# Interface mutations in a minibinder against a bacterial HIT domain-containing protein

Target, a bacterial HIT domain-containing protein: MDVVTIFEKIIKKEIPAEIVFENHNVLAFKDISPQASTHVLFIHKEKSTNINEMIEKNPTQISDIFKAIKEFTELEGIDQHGFRVVTNCGARAGQSVFYTHFHLLSGESFGNFGRA

Starting minibinder, 67 residues: PSAEDYQLVLQLFGMHFEMRIDPEPRERAAAKIEEAEARGDVEEILRIFRENGAPPQYIEIAERILQ

In silico complex, binder last:
Amino acid sequence: MDVVTIFEKIIKKEIPAEIVFENHNVLAFKDISPQASTHVLFIHKEKSTNINEMIEKNPTQISDIFKAIKEFTELEGIDQHGFRVVTNCGARAGQSVFYTHFHLLSGESFGNFGRA
Amino acid sequence: PSAEDYQLVLQLFGMHFEMRIDPEPRERAAAKIEEAEARGDVEEILRIFRENGAPPQYIEIAERILQ
Repeated sequence: MDVVTIFEKIIKKEIPAEIVFENHNVLAFKDISPQASTHVLFIHKEKSTNINEMIEKNPTQISDIFKAIKEFTELEGIDQHGFRVVTNCGARAGQSVFYTHFHLLSGESFGNFGRA
Repeated sequence: PSAEDYQLVLQLFGMHFEMRIDPEPRERAAAKIEEAEARGDVEEILRIFRENGAPPQYIEIAERILQ
């Protein structure tokens, strides 16, 4: 991990973010350029570059993330409206920060993904 | 600004586009930002952010990093 990411700075409180959920393992904060009325980023406090590296290093992190998403969506009533979880692996898939993160999107009618 | 500062700003820029369906504006803007970074042209980077619809909060954070 040669490059410091903006998410590491957010965890350390060196760059501001609107934190909406936090537990021992997971931090969630609002995306400041939201693509839906709810657009929250979920990250594990243990760094990995992408989903494949996360699974390689410690696959229990997946459980930590999705348990946090479940708790947050239930607290906010988002589970009743429906939501989409997206993680991008690699720059060609659109991954912009090389720290594994999961986009939680809700409150909109979402169009198709993956068109060429 | 340090190399780390520019890298953090590039990450901010990438976040603005990550979930957009149309990749073309991102690719065009990224090329321009890389060219401006090579010249150390902070004002051009900020201008490109604004032209591509970056919210004021993104611009403020980018400005703080690049001071």

In this report, both structures and binding effects were inferred by computation, not observed.

Binder helix 1 laid L8, L12 and M15 against a hydrophobic patch around target I6, and set E18 in a polar pocket formed by target N88, G94, Q95, S96, H101 and H103. In the following loop, binder M19 lay against target Q35, H39, V86, H103 and F113. Binder helix 4 met target I15 and I32. Each mutant was made from, and compared with, the best design so far, called the reference.

## 1. G14Q+E18D+P55Q

The binder with G14Q+E18D+P55Q was predicted to underperform the reference. Binder E18 had hydrogen-bonded to target N88, S96, H101 and H103, while binder G14 grazed target S96 and binder P55 rested on target S33. The mutant could not be placed reliably. Aspartate keeps the charge but may be too short for those bonds.

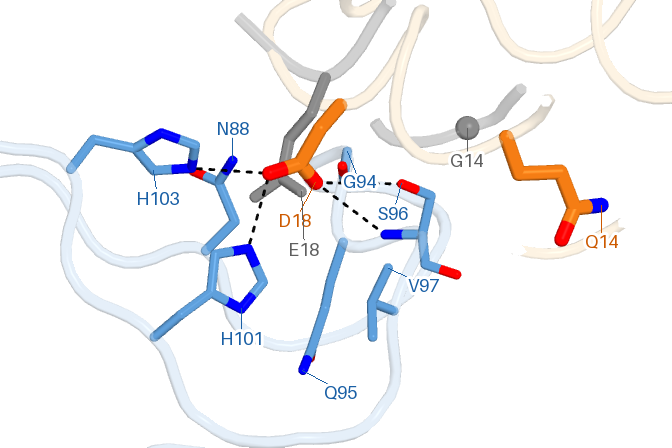
E18D and G14Q, with old side chains in gray, new ones in orange and target residues, including N88, S96, H101 and H103, in blue. Only one of the repeated predictions is pictured each time, with dashes for its possible hydrogen bonds; only those that persist from model to model count as bonds in the text.

## 2. E4Q

The E4Q variant roughly kept its predicted affinity and was not adopted. Glutamine, early in helix 1, preserved the contact with target V4 but lost the salt bridge to target K9, suggesting that this charge pair contributed little.

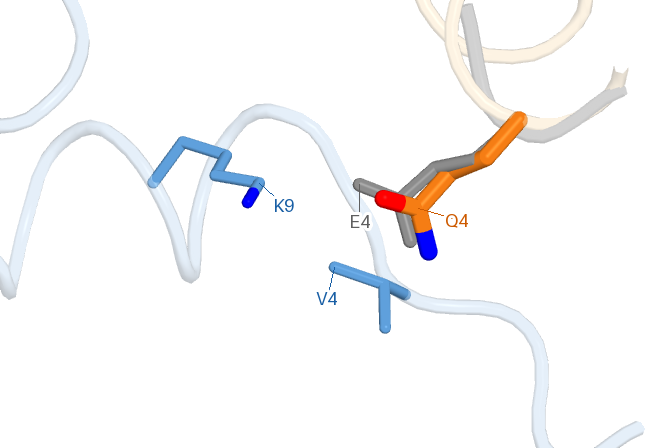
E4Q beside target V4 and K9.

## 3. L8E+E18A

Once L8E+E18A was introduced, the binder was predicted to become much weaker. No dependable complex emerged. Binder L8 had lain against target T5, I6 and K9, where glutamate would bring charge to a largely nonpolar contact. Alanine at 18 cannot form the pocket's side-chain hydrogen bonds, so either mutation could have been responsible.

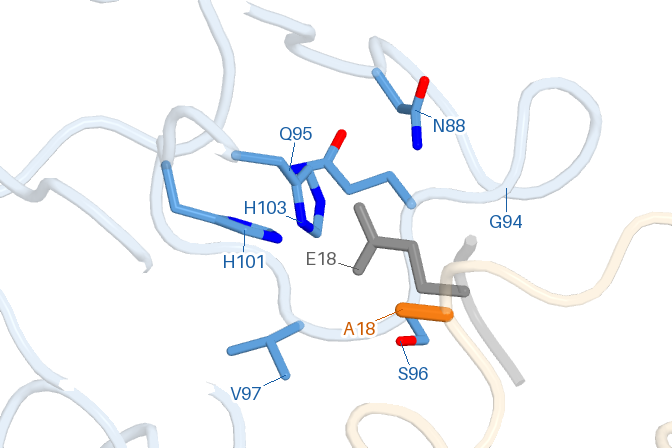
E18A among target N88, S96, H101 and H103.

## 4. L8R+E18D

Predicted affinity for L8R+E18D went down sharply. The new contacts were uncertain. Arginine would put a positive charge near target K9, where leucine had offered a nonpolar surface, and aspartate would draw the carboxylate back from its pocket partners.

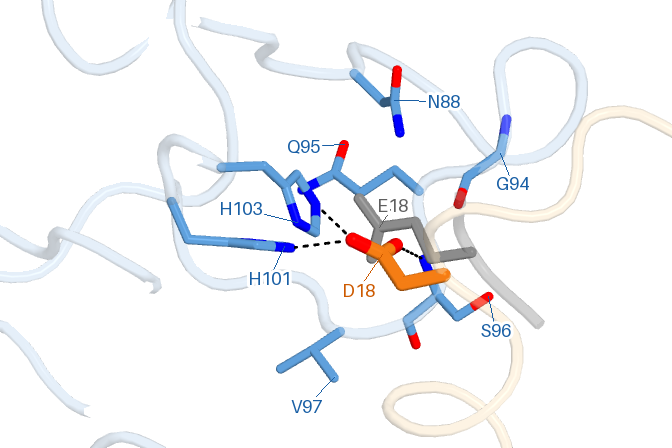
E18D with target N88, S96, H101 and H103.

## 5. Q7N+L8F

The binder with Q7N+L8F was expected to bind less well than the reference. Its position on the target was unresolved. Binder Q7 had made no stable contact, so the likelier cause was the aromatic ring at 8, perhaps too bulky beside target T5, I6 and K9.

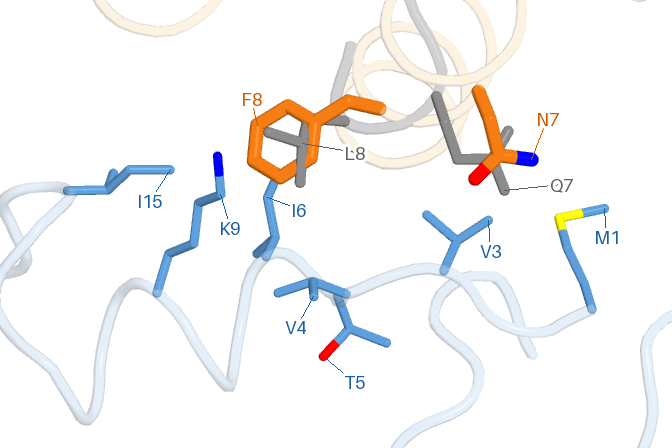
L8F and Q7N near target V3, V4, T5, I6 and K9.

## 6. L8Y+I21L

The L8Y+I21L variant lost predicted affinity. It gave no trustworthy binding geometry, and binder loop residue I21 had lacked a lasting target contact. The result again suggested, without isolating the cause, that a ring fitted poorly where leucine had met target I6.

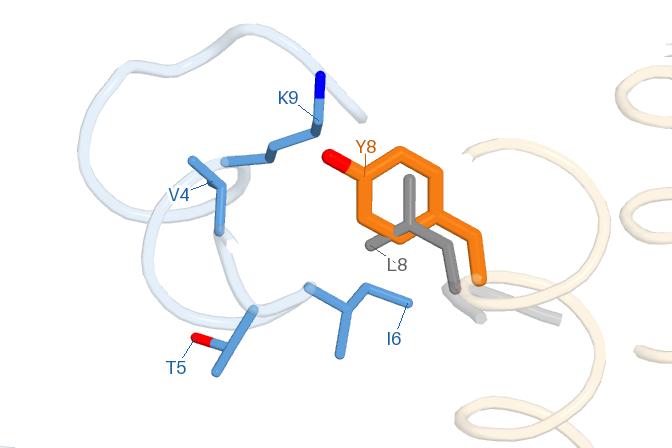
L8Y beside target V4, T5, I6 and K9.

## 7. P55H

With P55H, the modelled binder became neither clearly tighter nor weaker, and proline was retained. This binder loop position exchanged its contact with target S33 for a glancing one with target I32, so the proline contact appeared dispensable.

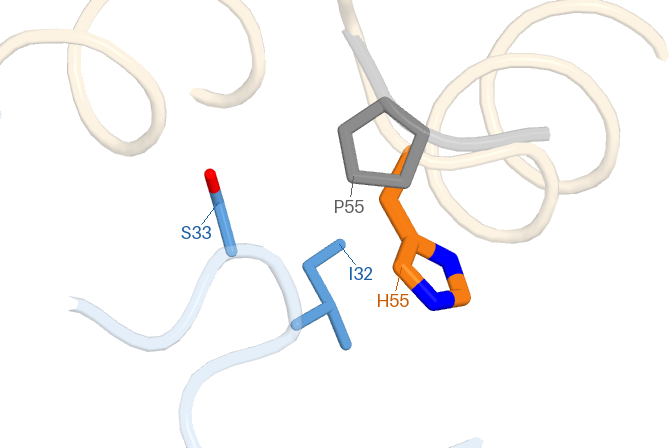
P55H beside target I32 and S33.

## 8. L12F+E18N+I61T

Predicted affinity for L12F+E18N+I61T went down. The mutant's contacts could not be assigned. Phenylalanine may have crowded target I6, which binder L12 had covered, and asparagine removed both charge and reach from the pocket residue. Threonine added polarity where binder I61 had brushed target I15 and I32.

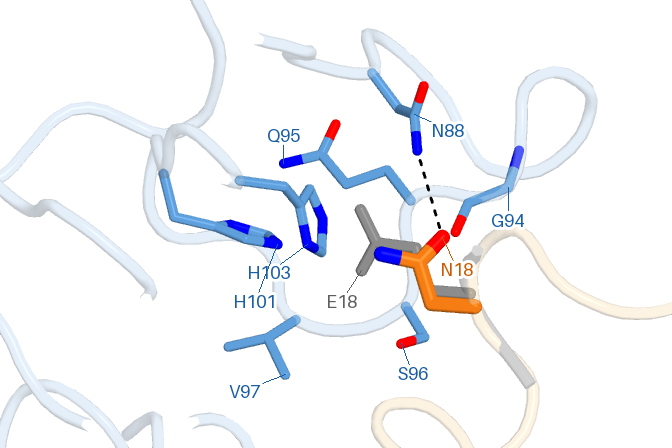
E18N among target N88, S96, H101 and H103.

## 9. Q11M+E18D+Y58F

The binder with Q11M+E18D+Y58F was predicted to fall far short of the reference. No reliable arrangement was found. Methionine could not reproduce the hydrogen bonds from binder Q11 to the backbone of target V4 and I6, and the pocket acid was again shortened. The effect of removing the hydroxyl from binder Y58, next to target I32, could not be separated.

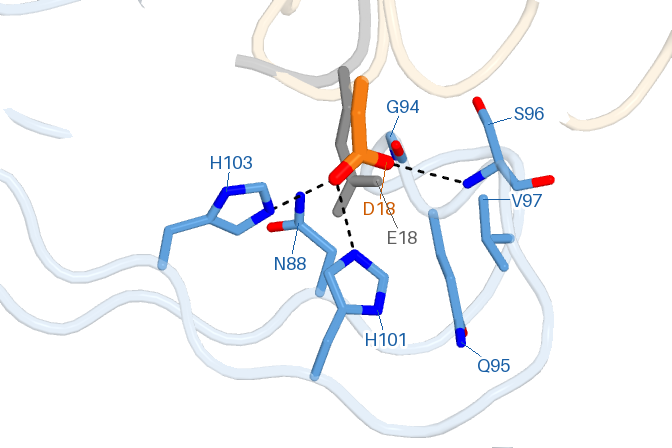
E18D and the target pocket, including N88, S96, H101 and H103.

## 10. E4P+L12I+R26K

The E4P+L12I+R26K variant lost much of its computed affinity. Its placement was uncertain. Proline removed the charge that paired with target K9, but E4Q had tolerated that loss. A disturbed helix 1, or a poor fit of isoleucine against target I6, seemed more plausible. Binder R26 had only skimmed target A91 and G94.

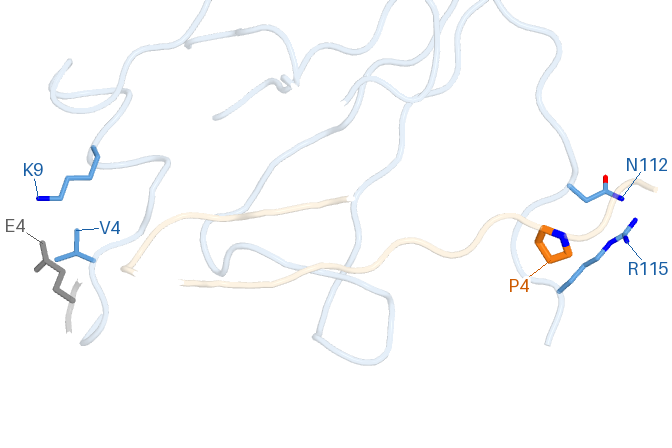
E4P, overlaid on the earlier design's pose, with target V4, K9, N112 and R115.

## 11. Q11T+E18S+Y58F

Once Q11T+E18S+Y58F was introduced, predicted binding became far weaker. The complex was poorly defined. Threonine and serine can form hydrogen bonds, but were probably too short to reach the target backbone at V4 and I6 and the pocket, respectively. Binder position 58 kept the ring that had met target I32.

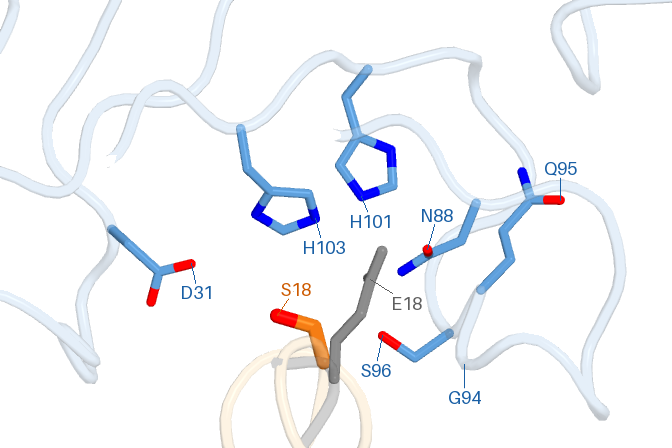
E18S with target D31, N88, S96, H101 and H103.

## 12. Q7T+L12I

Predicted affinity for Q7T+L12I fell steeply, leaving the starting design as the reference. New contacts could not be established. Of the two binder residues, only L12 had steadily engaged the target, at I6. Both replacements branch close to the backbone, which may have strained helix 1 here or spoiled that contact.

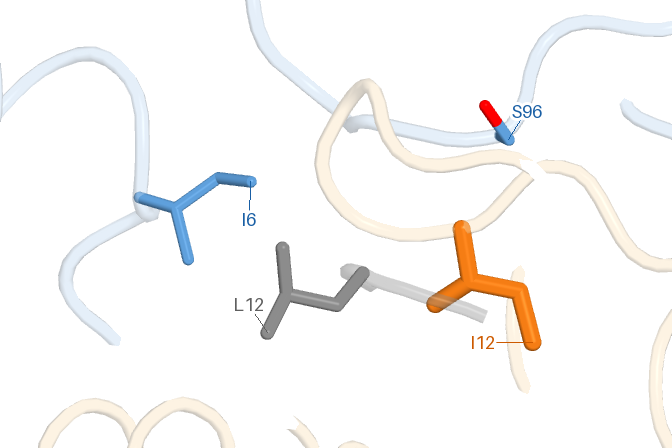
L12I near target I6 and S96.

## 13. A29G+Y58F

The binder with A29G+Y58F was predicted to outbind the reference by a wide margin and replaced it. In helix 4, binder Y58 had contacted target I32, whereas F58 lay against both I32 and S33. Losing the hydroxyl may have let the ring settle onto this target loop. Binder position 29, in helix 2, had no persistent contact in either form, although an indirect contribution remained possible.

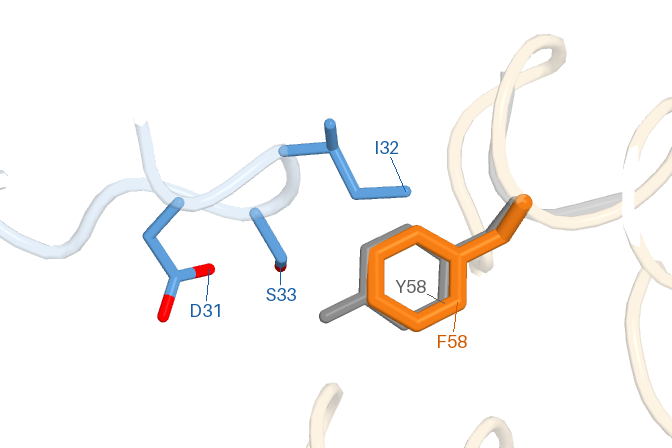
Y58F beside target D31, I32 and S33.

## 14. E18N+I61V

The E18N+I61V variant suffered a large loss of predicted affinity. The hydrogen bonds from binder position 18 disappeared, leaving asparagine in faint contact with target D31, G94, S96 and H103. Binder position 61 touched the target only lightly before and after, so the pocket was the more probable source of the loss.

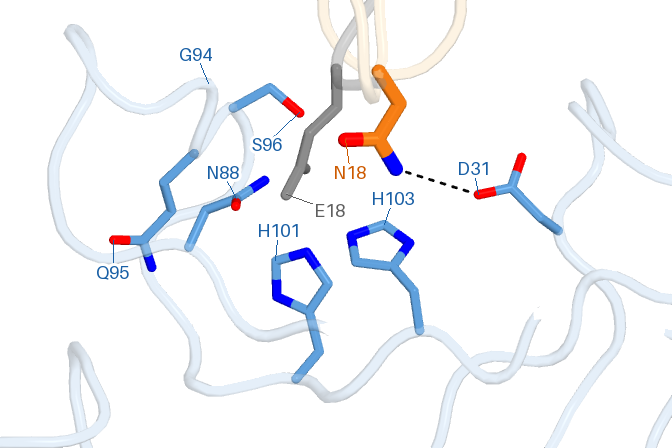
E18N with target D31, G94, S96 and H103 among the surrounding residues.

## 15. A30Y

Once A30Y was introduced, the binder was predicted to become tighter, and it became the reference. Alanine in helix 2 had made no stable contact, and tyrosine just reached target S96. So slight a contact did not clearly explain the gain.

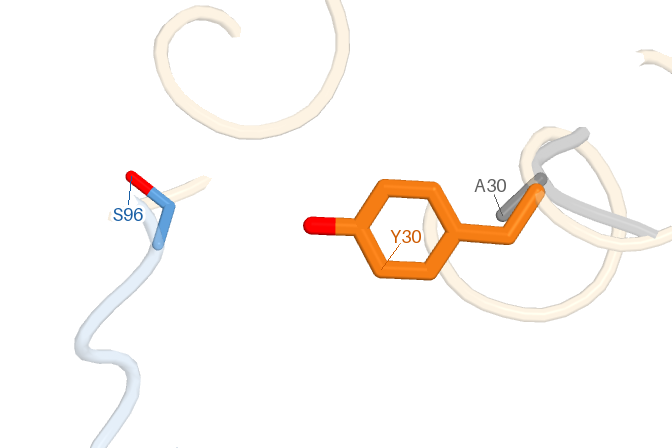
A30Y near target S96.

## 16. E4N+Q11K+M19L

Predicted affinity for E4N+Q11K+M19L dropped substantially. Binder N4 lost the contacts with target V4 and K9, and binder K11 lost the hydrogen bonds to the target backbone. Binder L19 kept target Q35 and H103 but traded V86 for L105. Target S96 gained a backbone hydrogen bond with binder M15 while losing its packing against binder E18. Given the tolerance of E4Q, positions 11 and 19 were the stronger suspects.

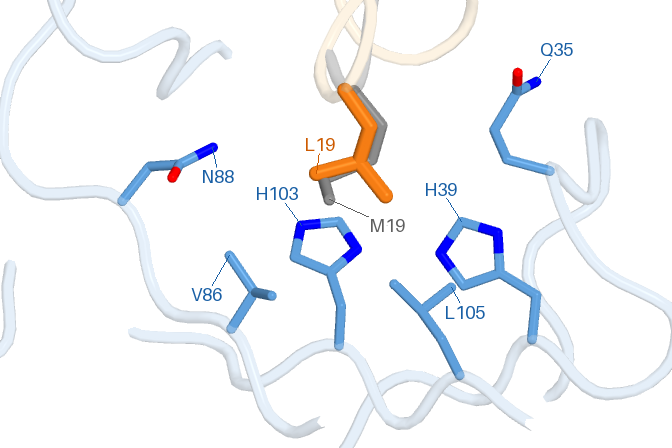
M19L among target Q35, H39, V86, H103 and L105.

## 17. E18S+R64K

The binder with E18S+R64K was computed to underperform the reference. Serine sat loosely in the pocket without glutamate's hydrogen bonds, and lysine gave up arginine's marginal contacts with target E14 and P16. Binder R26 also lost a hydrogen bond to target G94, and binder I61 its packing against target I15. A new backbone hydrogen bond between binder G14 and target S96 apparently did not compensate.

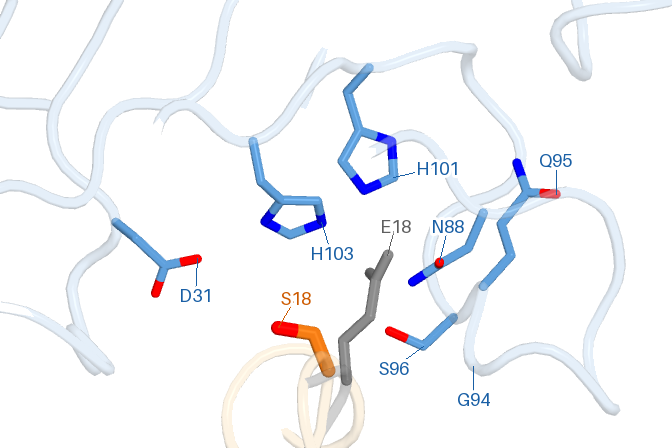
E18S among target D31, N88, G94, S96 and H103.

## 18. Q7R+L8I+F58Q

The Q7R+L8I+F58Q variant gained predicted affinity and was carried forward. Binder I8 kept target T5, I6 and K9 and added V4, consistent with an aliphatic side chain suiting this patch. Binder R7 lost glutamine's faint contact with target V3. Binder Q58 retained target I32 but not S33, so a ring was not essential there, and binder I61 shifted from target I15 to I32. No single mutation could be credited.

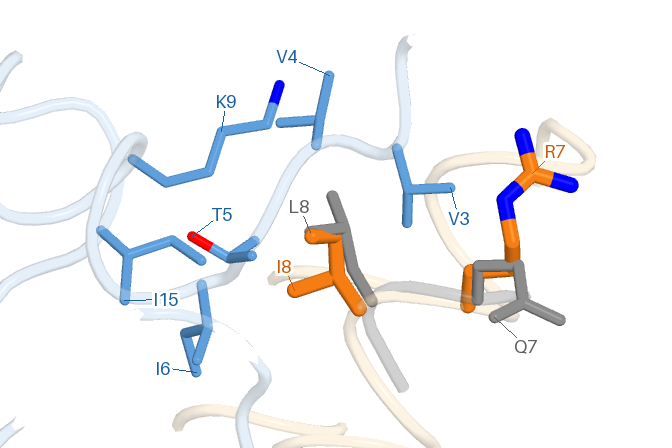
L8I and Q7R near target V3, V4, T5, I6 and K9.

## 19. I61L+R64L

With I61L+R64L, the modelled binder became tighter, and both mutations were kept. Binder I61 had rested on target I32, whereas L61 spanned I15, P16 and I32. Binder L64 kept arginine's contact with target P16 without its charge. Binder Q57 gained a hydrogen bond to the backbone of target I32, while binder H16 lost its packing against target S33. Fuller nonpolar coverage by helix 4 plausibly explained the joint gain.

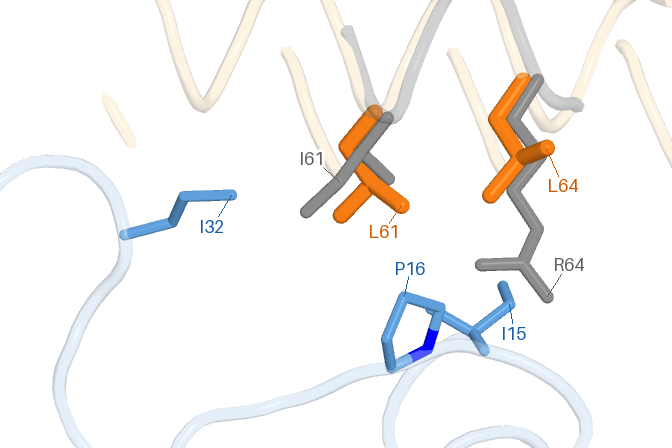
I61L and R64L beside target I15, P16 and I32.

## Final design and target preferences

The best design was mutant 19, carrying Q7R+L8I+A29G+A30Y+Y58Q+I61L+R64L relative to the start. It was predicted to bind far better than the starting design, and its interface was modelled with confidence.

Final sequence: PSAEDYRIVLQLFGMHFEMRIDPEPRERGYAKIEEAEARGDVEEILRIFRENGAPPQQIELAELILQ

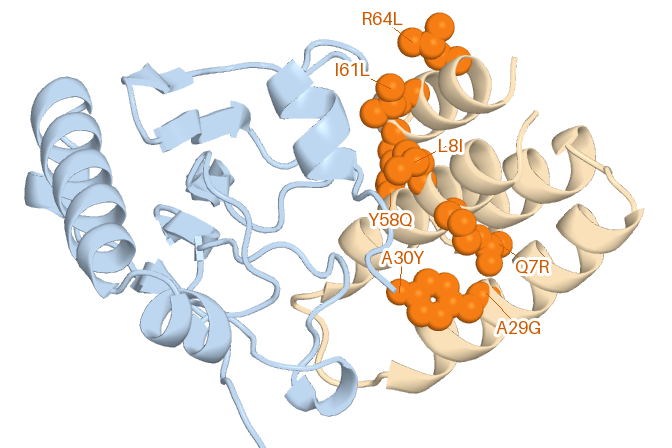
The final complex, with the target in pale blue, the binder in pale orange and side chains that differ from the start as orange spheres.

The predictions favored glutamate at binder position 18, long enough to hydrogen-bond to target N88, S96, H101 and H103, and glutamine at 11, bonded to the backbone of target V4 and I6. Every mutant that replaced either fared worse, although each carried other mutations too. Around these polar anchors, the preferred binder residues were nonpolar: isoleucine or leucine at 8 and leucine at 12 against target I6, and methionine at 19 against target V86 and H103. Binder M15 covered target I6, F7 and V97 but was never varied.

On helix 4, the predictions favored leucines at 61 and 64 over the surface formed by target I15, P16 and I32. Both phenylalanine and glutamine at binder position 58 appeared in improved designs. Tyrosine at 30 gave the only gain traceable to a single mutation, while the charge at 4 and the proline at 55 seemed to matter little.

The binder changes to avoid, all inferred from combined mutations, were shorter side chains at 18, loss of the hydrogen bonds at 11, charged or aromatic residues at 8, isoleucine or phenylalanine at 12, and possibly proline at 4 or leucine at 19.